The target is 8-oxo-dGTP diphosphatase from Actinomycetes.

Target sequence: MPNQIIVAGAIIADCTLLVAQRDRPPELAGRWELPGGKVRAGETEPEALARELAEELGVEVAVGERLGGDIDLDSTATLRAYRVELIGGRPHPREHRALRWVTAAELHAVDWVPADRGWLAALADAL

Starting antibody Fv, numbered sequentially along each chain: VH: QVQLVQSGAEVKKPGASVKVSCKAFGYTFTGPAIHWVRQAPGQGLEWVGWINPWTGATNYAQKFQGRVTMTRDTSISTAYMELSRLRSDDTAVYYCARYRPSEARLDIWGQGTMVTVSS VL: DIQMTQSPSSVSASVGDRVTIACRASESIDDDLNWYQQRPGKAPQLLIYAADTLQSGVPSRFSGSGSGTDFTLTINSLQPEDFATYYCQQDKRSKTTFGGGTKLEIK

Co-folded model of the target and the binder:
Amino acid sequence: MPNQIIVAGAIIADCTLLVAQRDRPPELAGRWELPGGKVRAGETEPEALARELAEELGVEVAVGERLGGDIDLDSTATLRAYRVELIGGRPHPREHRALRWVTAAELHAVDWVPADRGWLAALADAL
Amino acid sequence: QVQLVQSGAEVKKPGASVKVSCKAFGYTFTGPAIHWVRQAPGQGLEWVGWINPWTGATNYAQKFQGRVTMTRDTSISTAYMELSRLRSDDTAVYYCARYRPSEARLDIWGQGTMVTVSS
Amino acid sequence: DIQMTQSPSSVSASVGDRVTIACRASESIDDDLNWYQQRPGKAPQLLIYAADTLQSGVPSRFSGSGSGTDFTLTINSLQPEDFATYYCQQDKRSKTTFGGGTKLEIK
């Protein structure tokens, strides 16, 4: 099975980070993540991330540089975060339970999806 | 006080260029975008484009592509809009306005700059 | 580009009247719709954002409603300072657009 790339967006505006609360599956429901999704065949990683954020949040974005390191979810998937600029629309929780803008001071208090904790140092530096 | 202060009125001949300035006070200039919006006498509001002061990235309305250039100087918290090859129908008041992406609205407007293009 | 159509283009009303202004988007913009007031000789001022949320300092006689493609601005009990031009603006796309405006005049 080919390794799946999953992209995530660190949407930063006005010195705050957008975090999204999972509604599913049951073991992750209520935990917070950087929003994103799977890369499809024929997409670049930035294209996939822009598509996922448009679908999940209803926003237009510009995808910037990688943020932090790769996170391996076992032998089947790799997570990659990107810095993202919000350039149109207001985020709506179309697939998530809730959305929240958090400051650097609030970052470590967020109840993160476990894998996303691997980005905390890079996220703190970006805020 | 948060405010945007624009340069003074300009009178230009057709074919010339104009550069309007917009200086920001009371907030961190590089965070929010700056939009430019114009209004011809007796007419409605027309969006010209925006600039991200941090990155310098721009987005222009199709009508102005090739004639407008938006720039900024972060050392003096100032955005600029330059419009070239002026025509009489470019006569308008030109506004700058602040756009905070987390709030998705034009919350602070400059006082406007009248640009008159006459032969 | 998303086209914004305002109606009516002008309305004549008296102090104390209730006025409703409509704005229609050419495609769904969710609730990414802002309203601006422009008094003669002044810059526009933000009045309502996210379709129905009043900007700080805006009197409660103003209200907004709608989502998707059809939006309204309502002014209850008009005051002398409300005679102005009103603009809607879609903020769904990076390339934002304004409606044509509605001029509210004293009868």

All structures and outcomes here are computed rather than measured, so read every effect on binding as a prediction.

## Round 1: VH 99 and 101

Do glutamine in place of VH Tyr99 and methionine in place of VH Pro101 give the target a stronger partner than the starting design?

Result: No, a much weaker one is predicted. Originally, Pro101 rests against target Leu86, and Tyr99 grazes target Gly88 and Gly89. The variant cannot be placed reliably, so its contacts offer no explanation. The start remains the working design.

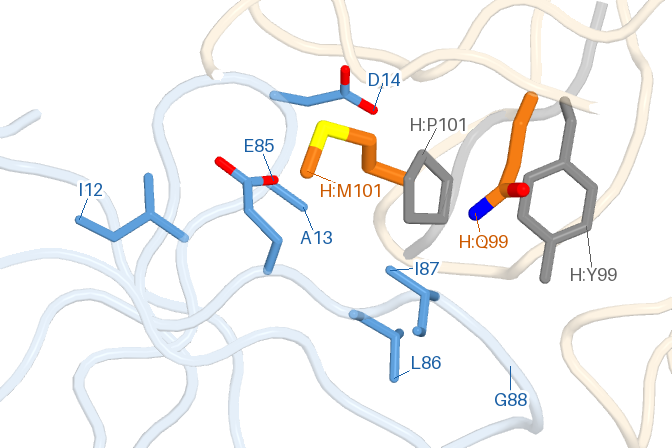
VH Met101 and Gln99 near target Leu86 and Gly88, with old side chains gray, new ones orange and target residues blue. These views use one predicted model apiece and draw its polar contacts as dashes; the discussion ignores those that don't recur across predictions.

## Round 2: VH 104 and VL 92

Are glutamate in place of VH Ala104 and serine in place of VL Lys92 together affinity-enhancing, affinity-reducing or affinity-neutral?

Result: Strongly affinity-reducing, by prediction. Ala104 lies against target Arg90, while Lys92 hydrogen-bonds to the backbone of target Gly58 and Gly89. No dependable complex emerges with the mutations, and neither can be blamed alone.

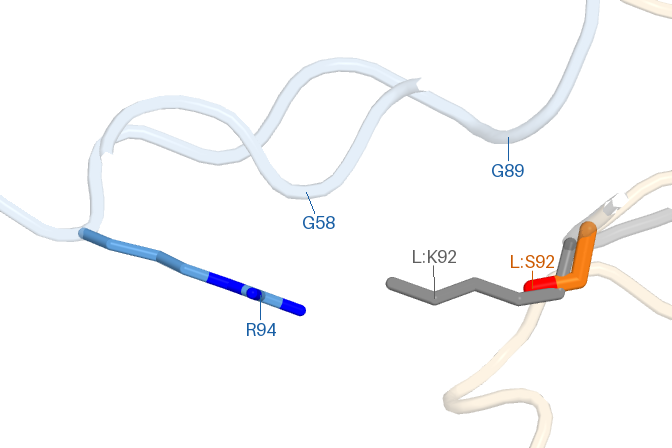
Serine in place of VL Lys92, with target Gly58, Gly89 and Arg94.

## Round 3: VL 32 and 94

Are tyrosine in place of VL Asp32 and glutamate in place of VL Ser94 predicted to improve on the working design?

Result: No, a large step backward. Asp32 hydrogen-bonds to the backbone of target Arg90, and Ser94 meets target Glu60 and Ile87. Larger side chains may crowd these close approaches, though the variant's position is uncertain.

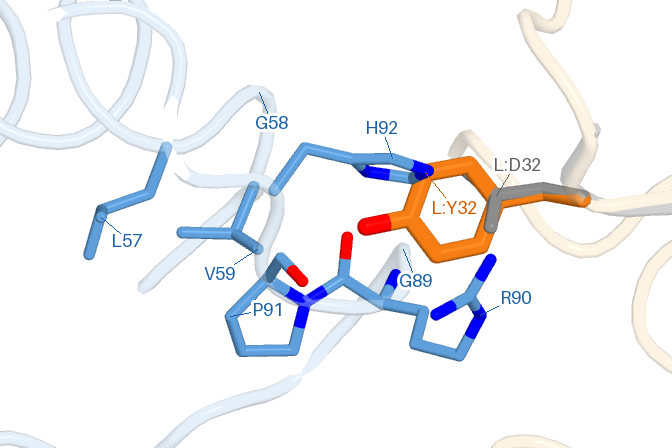
Tyrosine in place of VL Asp32, overlaid on the earlier pose beside target Gly89 and Arg90.

## Round 4: VL 32

Does asparagine in place of VL Asp32 give the target a stronger partner?

Result: Yes, a stronger partner is predicted, and it becomes the working design. Asn32 keeps the contact with target Gly89 and the hydrogen bond to target Arg90's backbone, and now also packs against Arg90. A neutral amide may suit this stretch of backbone better than a charge.

Elsewhere, salt bridges form from VH Arg100 to target Asp14 and from VH Glu103 to target Arg90. VH Pro101 lets go of target Leu86, and VL Lys92 of target Gly58.

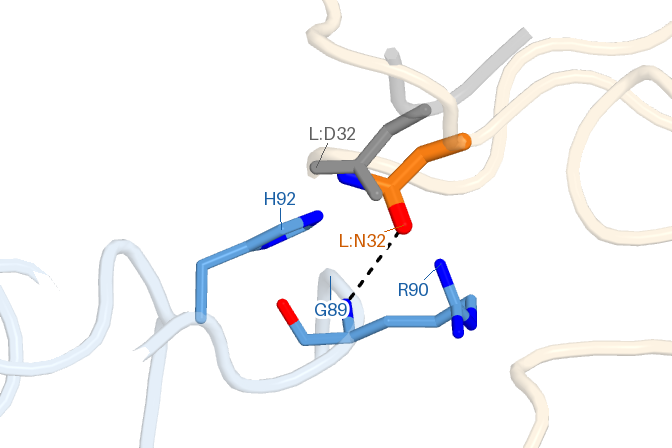
Asparagine in place of VL Asp32, with target Gly89, Arg90 and His92.

## Round 5: VH 103 and VL 31

How would you categorise tryptophan in place of both VH Glu103 and VL Asp31: affinity-enhancing, reducing or neutral?

Result: Sharply affinity-reducing in the model. Both acids lose their salt bridges to target Arg90, and Asp31's hydrogen bond to target His92 goes too. Trp103 instead leans on target Asp14, and Trp31 on His92. Arg90 finds polar partners in VL Asn32, Asn34 and Asp91, but these apparently cannot compensate.

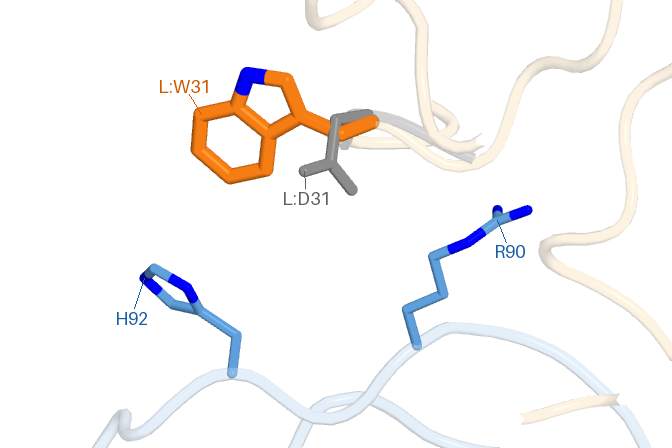
Tryptophan in place of VL Asp31, with target Arg90 and His92.

## Round 6: VL 32 and 91

Are glycine in place of VL Asn32 and tryptophan in place of VL Asp91 a predicted improvement?

Result: No, a major step backward. Both original residues hydrogen-bond to the target backbone, at Arg90 and Gly89 respectively. The variant has no trustworthy placement; lost packing, added bulk or both could be responsible.

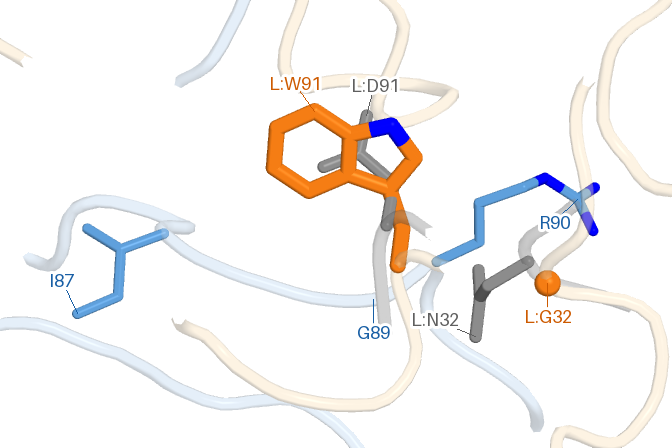
VL Trp91 and Gly32, overlaid on the earlier pose beside target Ile87, Gly89 and Arg90.

## Round 7: VL 31 and 94

Do glutamate in place of VL Asp31 and tyrosine in place of VL Ser94 make a stronger partner?

Result: No, a far weaker one is expected, with no settled binding arrangement. Glutamate retains the charge Asp31 offers target Arg90 but reaches farther. Tyrosine may be too large for serine's spot beside target Glu60 and Ile87.

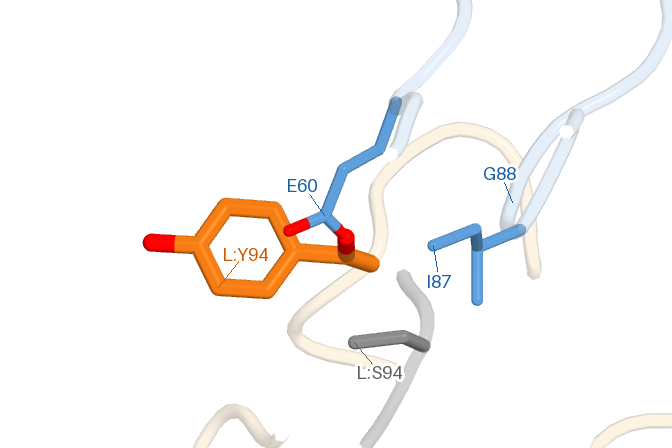
Tyrosine in place of VL Ser94, with target Glu60, Ile87 and Gly88.

## Round 8: VL 92 and 94

Do tyrosine in place of VL Lys92 and histidine in place of VL Ser94 enhance affinity, reduce it or leave it unchanged?

Result: They greatly reduce predicted affinity. Replacing Lys92 removes a positive charge near target Arg94, which might ease repulsion, but Ser94's hydroxyl bond to target Glu60 also goes. The new rings cannot be located with confidence.

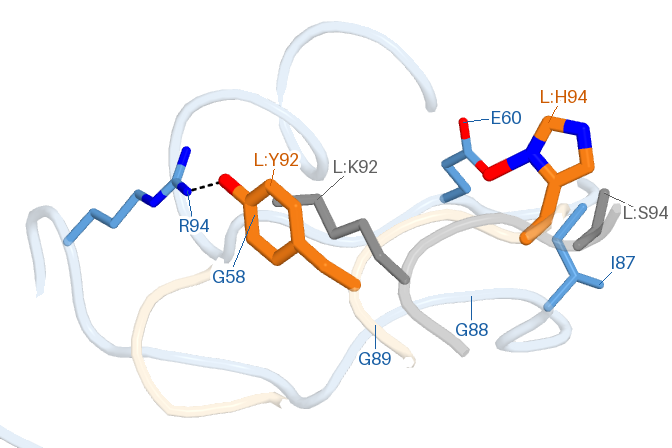
VL His94 and Tyr92, with target Gly58, Glu60, Ile87 and Arg94.

## Round 9: VL 94

Is leucine in place of VL Ser94 predicted to be an improvement?

Result: No, a large step backward. Serine bonds to target Glu60 through backbone and side chain while touching target Ile87. Leucine alone leaves the model without a credible complex, suggesting there is little room here.

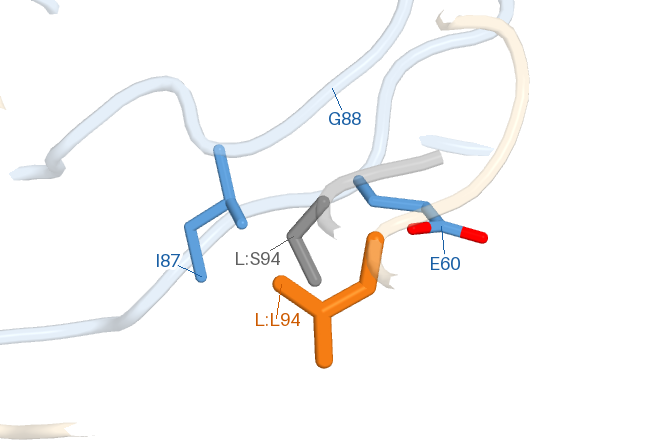
Leucine in place of VL Ser94, with target Glu60, Ile87 and Gly88.

## Round 10: VH 54 and VL 93

Do arginine in place of VH Trp54 and serine in place of VL Arg93 give the target a stronger partner?

Result: Yes, a stronger one by prediction, and both mutations are carried forward. Trp54 has no consistent contact, whereas Arg54 forms a salt bridge with target Glu85 and lies against target Arg83 despite their like charges. Either residue at VL 93 only brushes the target.

VH Pro101 regains target Leu86, while VH Glu103 and VL Asp31 lose their bridges to target Arg90. Arg54 plausibly drives the gain, but is not tested alone.

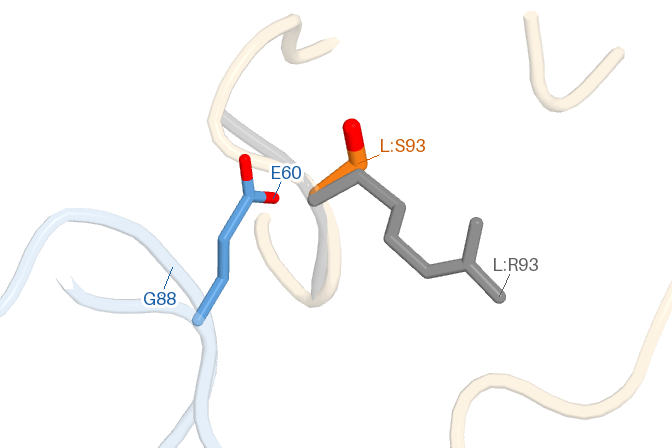
Serine in place of VL Arg93, with target Glu60 and Gly88.

## Round 11: VL 94

Is alanine in place of VL Ser94 affinity-enhancing, reducing or neutral?

Result: Affinity-neutral, as computed, so serine stays. Alanine loses the side-chain hydrogen bond to target Glu60 but preserves the backbone bond and the packing against target Ile87. Set beside leucine, this suggests that small size matters more than the hydroxyl.

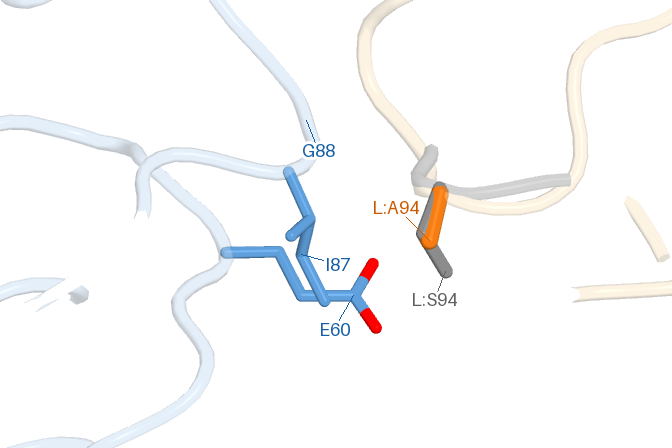
Alanine in place of VL Ser94, with target Glu60, Ile87 and Gly88.

## Round 12: VH 100 and 101

Are tyrosine in place of VH Arg100 and valine in place of VH Pro101 a predicted improvement?

Result: No, a step backward. Position 100 still touches target Asp14, and 101 still touches target Ala13 and Leu86, so the contacts leave the decline unexplained. Losing a positive charge near Asp14 may contribute.

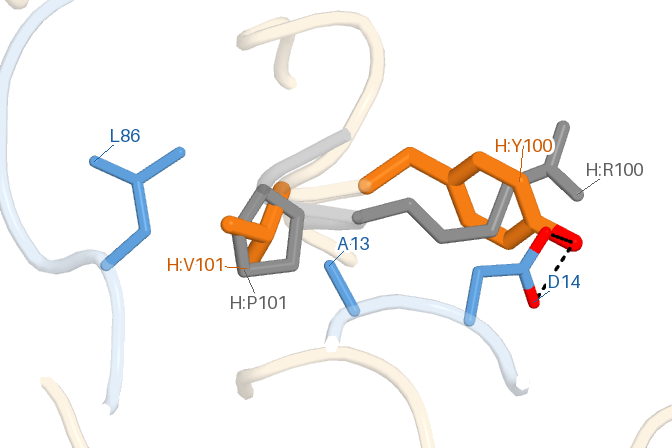
VH Val101 and Tyr100, with target Ala13, Asp14 and Leu86.

## Round 13: VH 104 and VL 94

Do isoleucine in place of VH Ala104 and glutamate in place of VL Ser94 make a stronger partner?

Result: No, a much weaker one is predicted, and its placement is unresolved. Isoleucine adds bulk where alanine meets target Arg90. Glutamate could crowd serine's site and repel target Glu60.

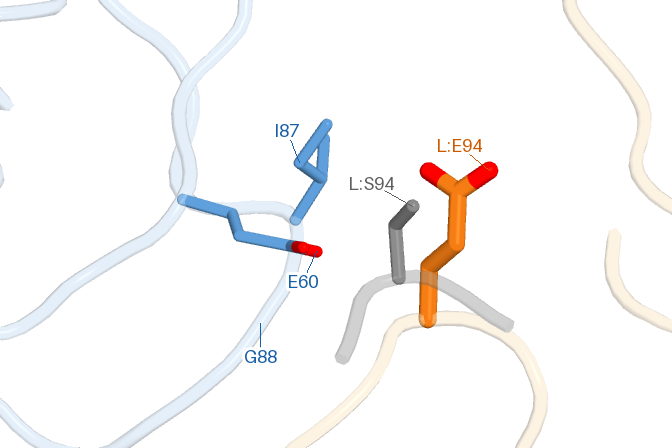
Glutamate in place of VL Ser94, with target Glu60, Ile87 and Gly88.

## Round 14: VH 101 and VL 91

Are alanine in place of VH Pro101 and serine in place of VL Asp91 affinity-enhancing, reducing or neutral?

Result: Strongly affinity-enhancing in the model, and both join the working design. Ala101 keeps proline's contact with target Leu86 but not Ala13, and Ser91 retains the backbone bond to target Gly89. VL Asp31 recovers its bridge to target Arg90 and VH Ala104 meets Gly89, while VH Arg100 stops packing against target Asp14. Smaller residues may let the loops settle better, though neither mutation earns the credit alone.

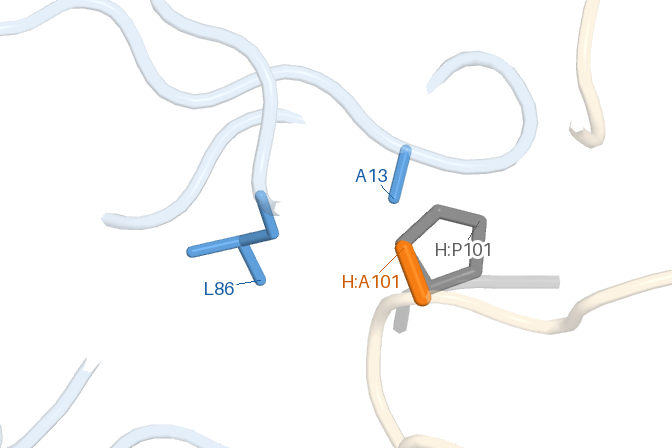
Alanine in place of VH Pro101, with target Ala13 and Leu86.

## Round 15: VL 91

Is glycine in place of VL Ser91 predicted to improve on the working design?

Result: No, roughly equal, so serine stays. The hydrogen bond to target Gly89 runs between backbones and survives, which suggests that serine's side chain adds little.

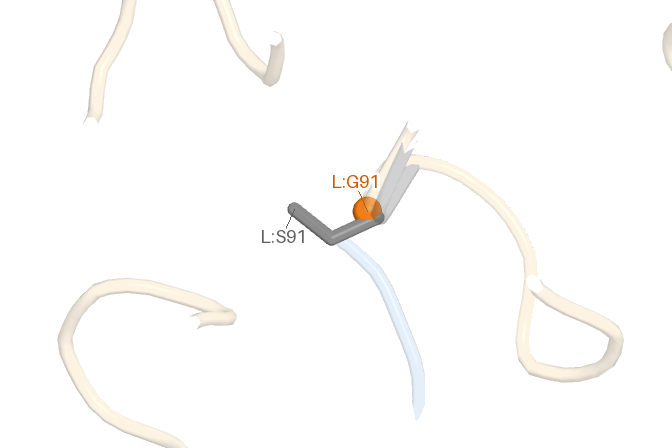
Glycine in place of VL Ser91, with no target residue near enough to draw.

## What the predictions favor

The best design comes from round 14 and is predicted to far outperform the start, with a confidently modelled interface. It carries VH Arg54 and Ala101 with VL Asn32, Ser91 and Ser93.

Final sequence: VH: QVQLVQSGAEVKKPGASVKVSCKAFGYTFTGPAIHWVRQAPGQGLEWVGWINPRTGATNYAQKFQGRVTMTRDTSISTAYMELSRLRSDDTAVYYCARYRASEARLDIWGQGTMVTVSS VL: DIQMTQSPSSVSASVGDRVTIACRASESIDDNLNWYQQRPGKAPQLLIYAADTLQSGVPSRFSGSGSGTDFTLTINSLQPEDFATYYCQQSKSSKTTFGGGTKLEIK

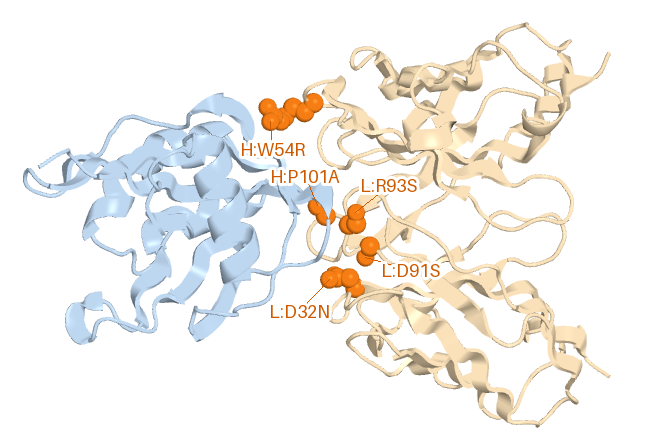
The final complex, with the target pale blue, the binder pale orange and side chains changed from the start as orange spheres.

The predictions favor compact residues along target Leu86 to Arg90: alanine at VH 101 and 104, asparagine at VL 32, serine or glycine at VL 91, and serine or alanine at VL 94. The backbones of VL 91 and 92 hold target Gly89, while VH Trp50 covers target Ile87.

Around this core, they favor complementary charges. VH Arg54 pairs with target Glu65 and Glu85, VH Arg100 with target Asp14, VL Asp30 with target Arg94, and VL Asp31 with target Arg90.

The clearest thing to avoid is bulk at VL 94. Larger residues at VL 31, 32 and 91 or VH 101 and 104 also look unfavorable, though that evidence comes only from paired mutations.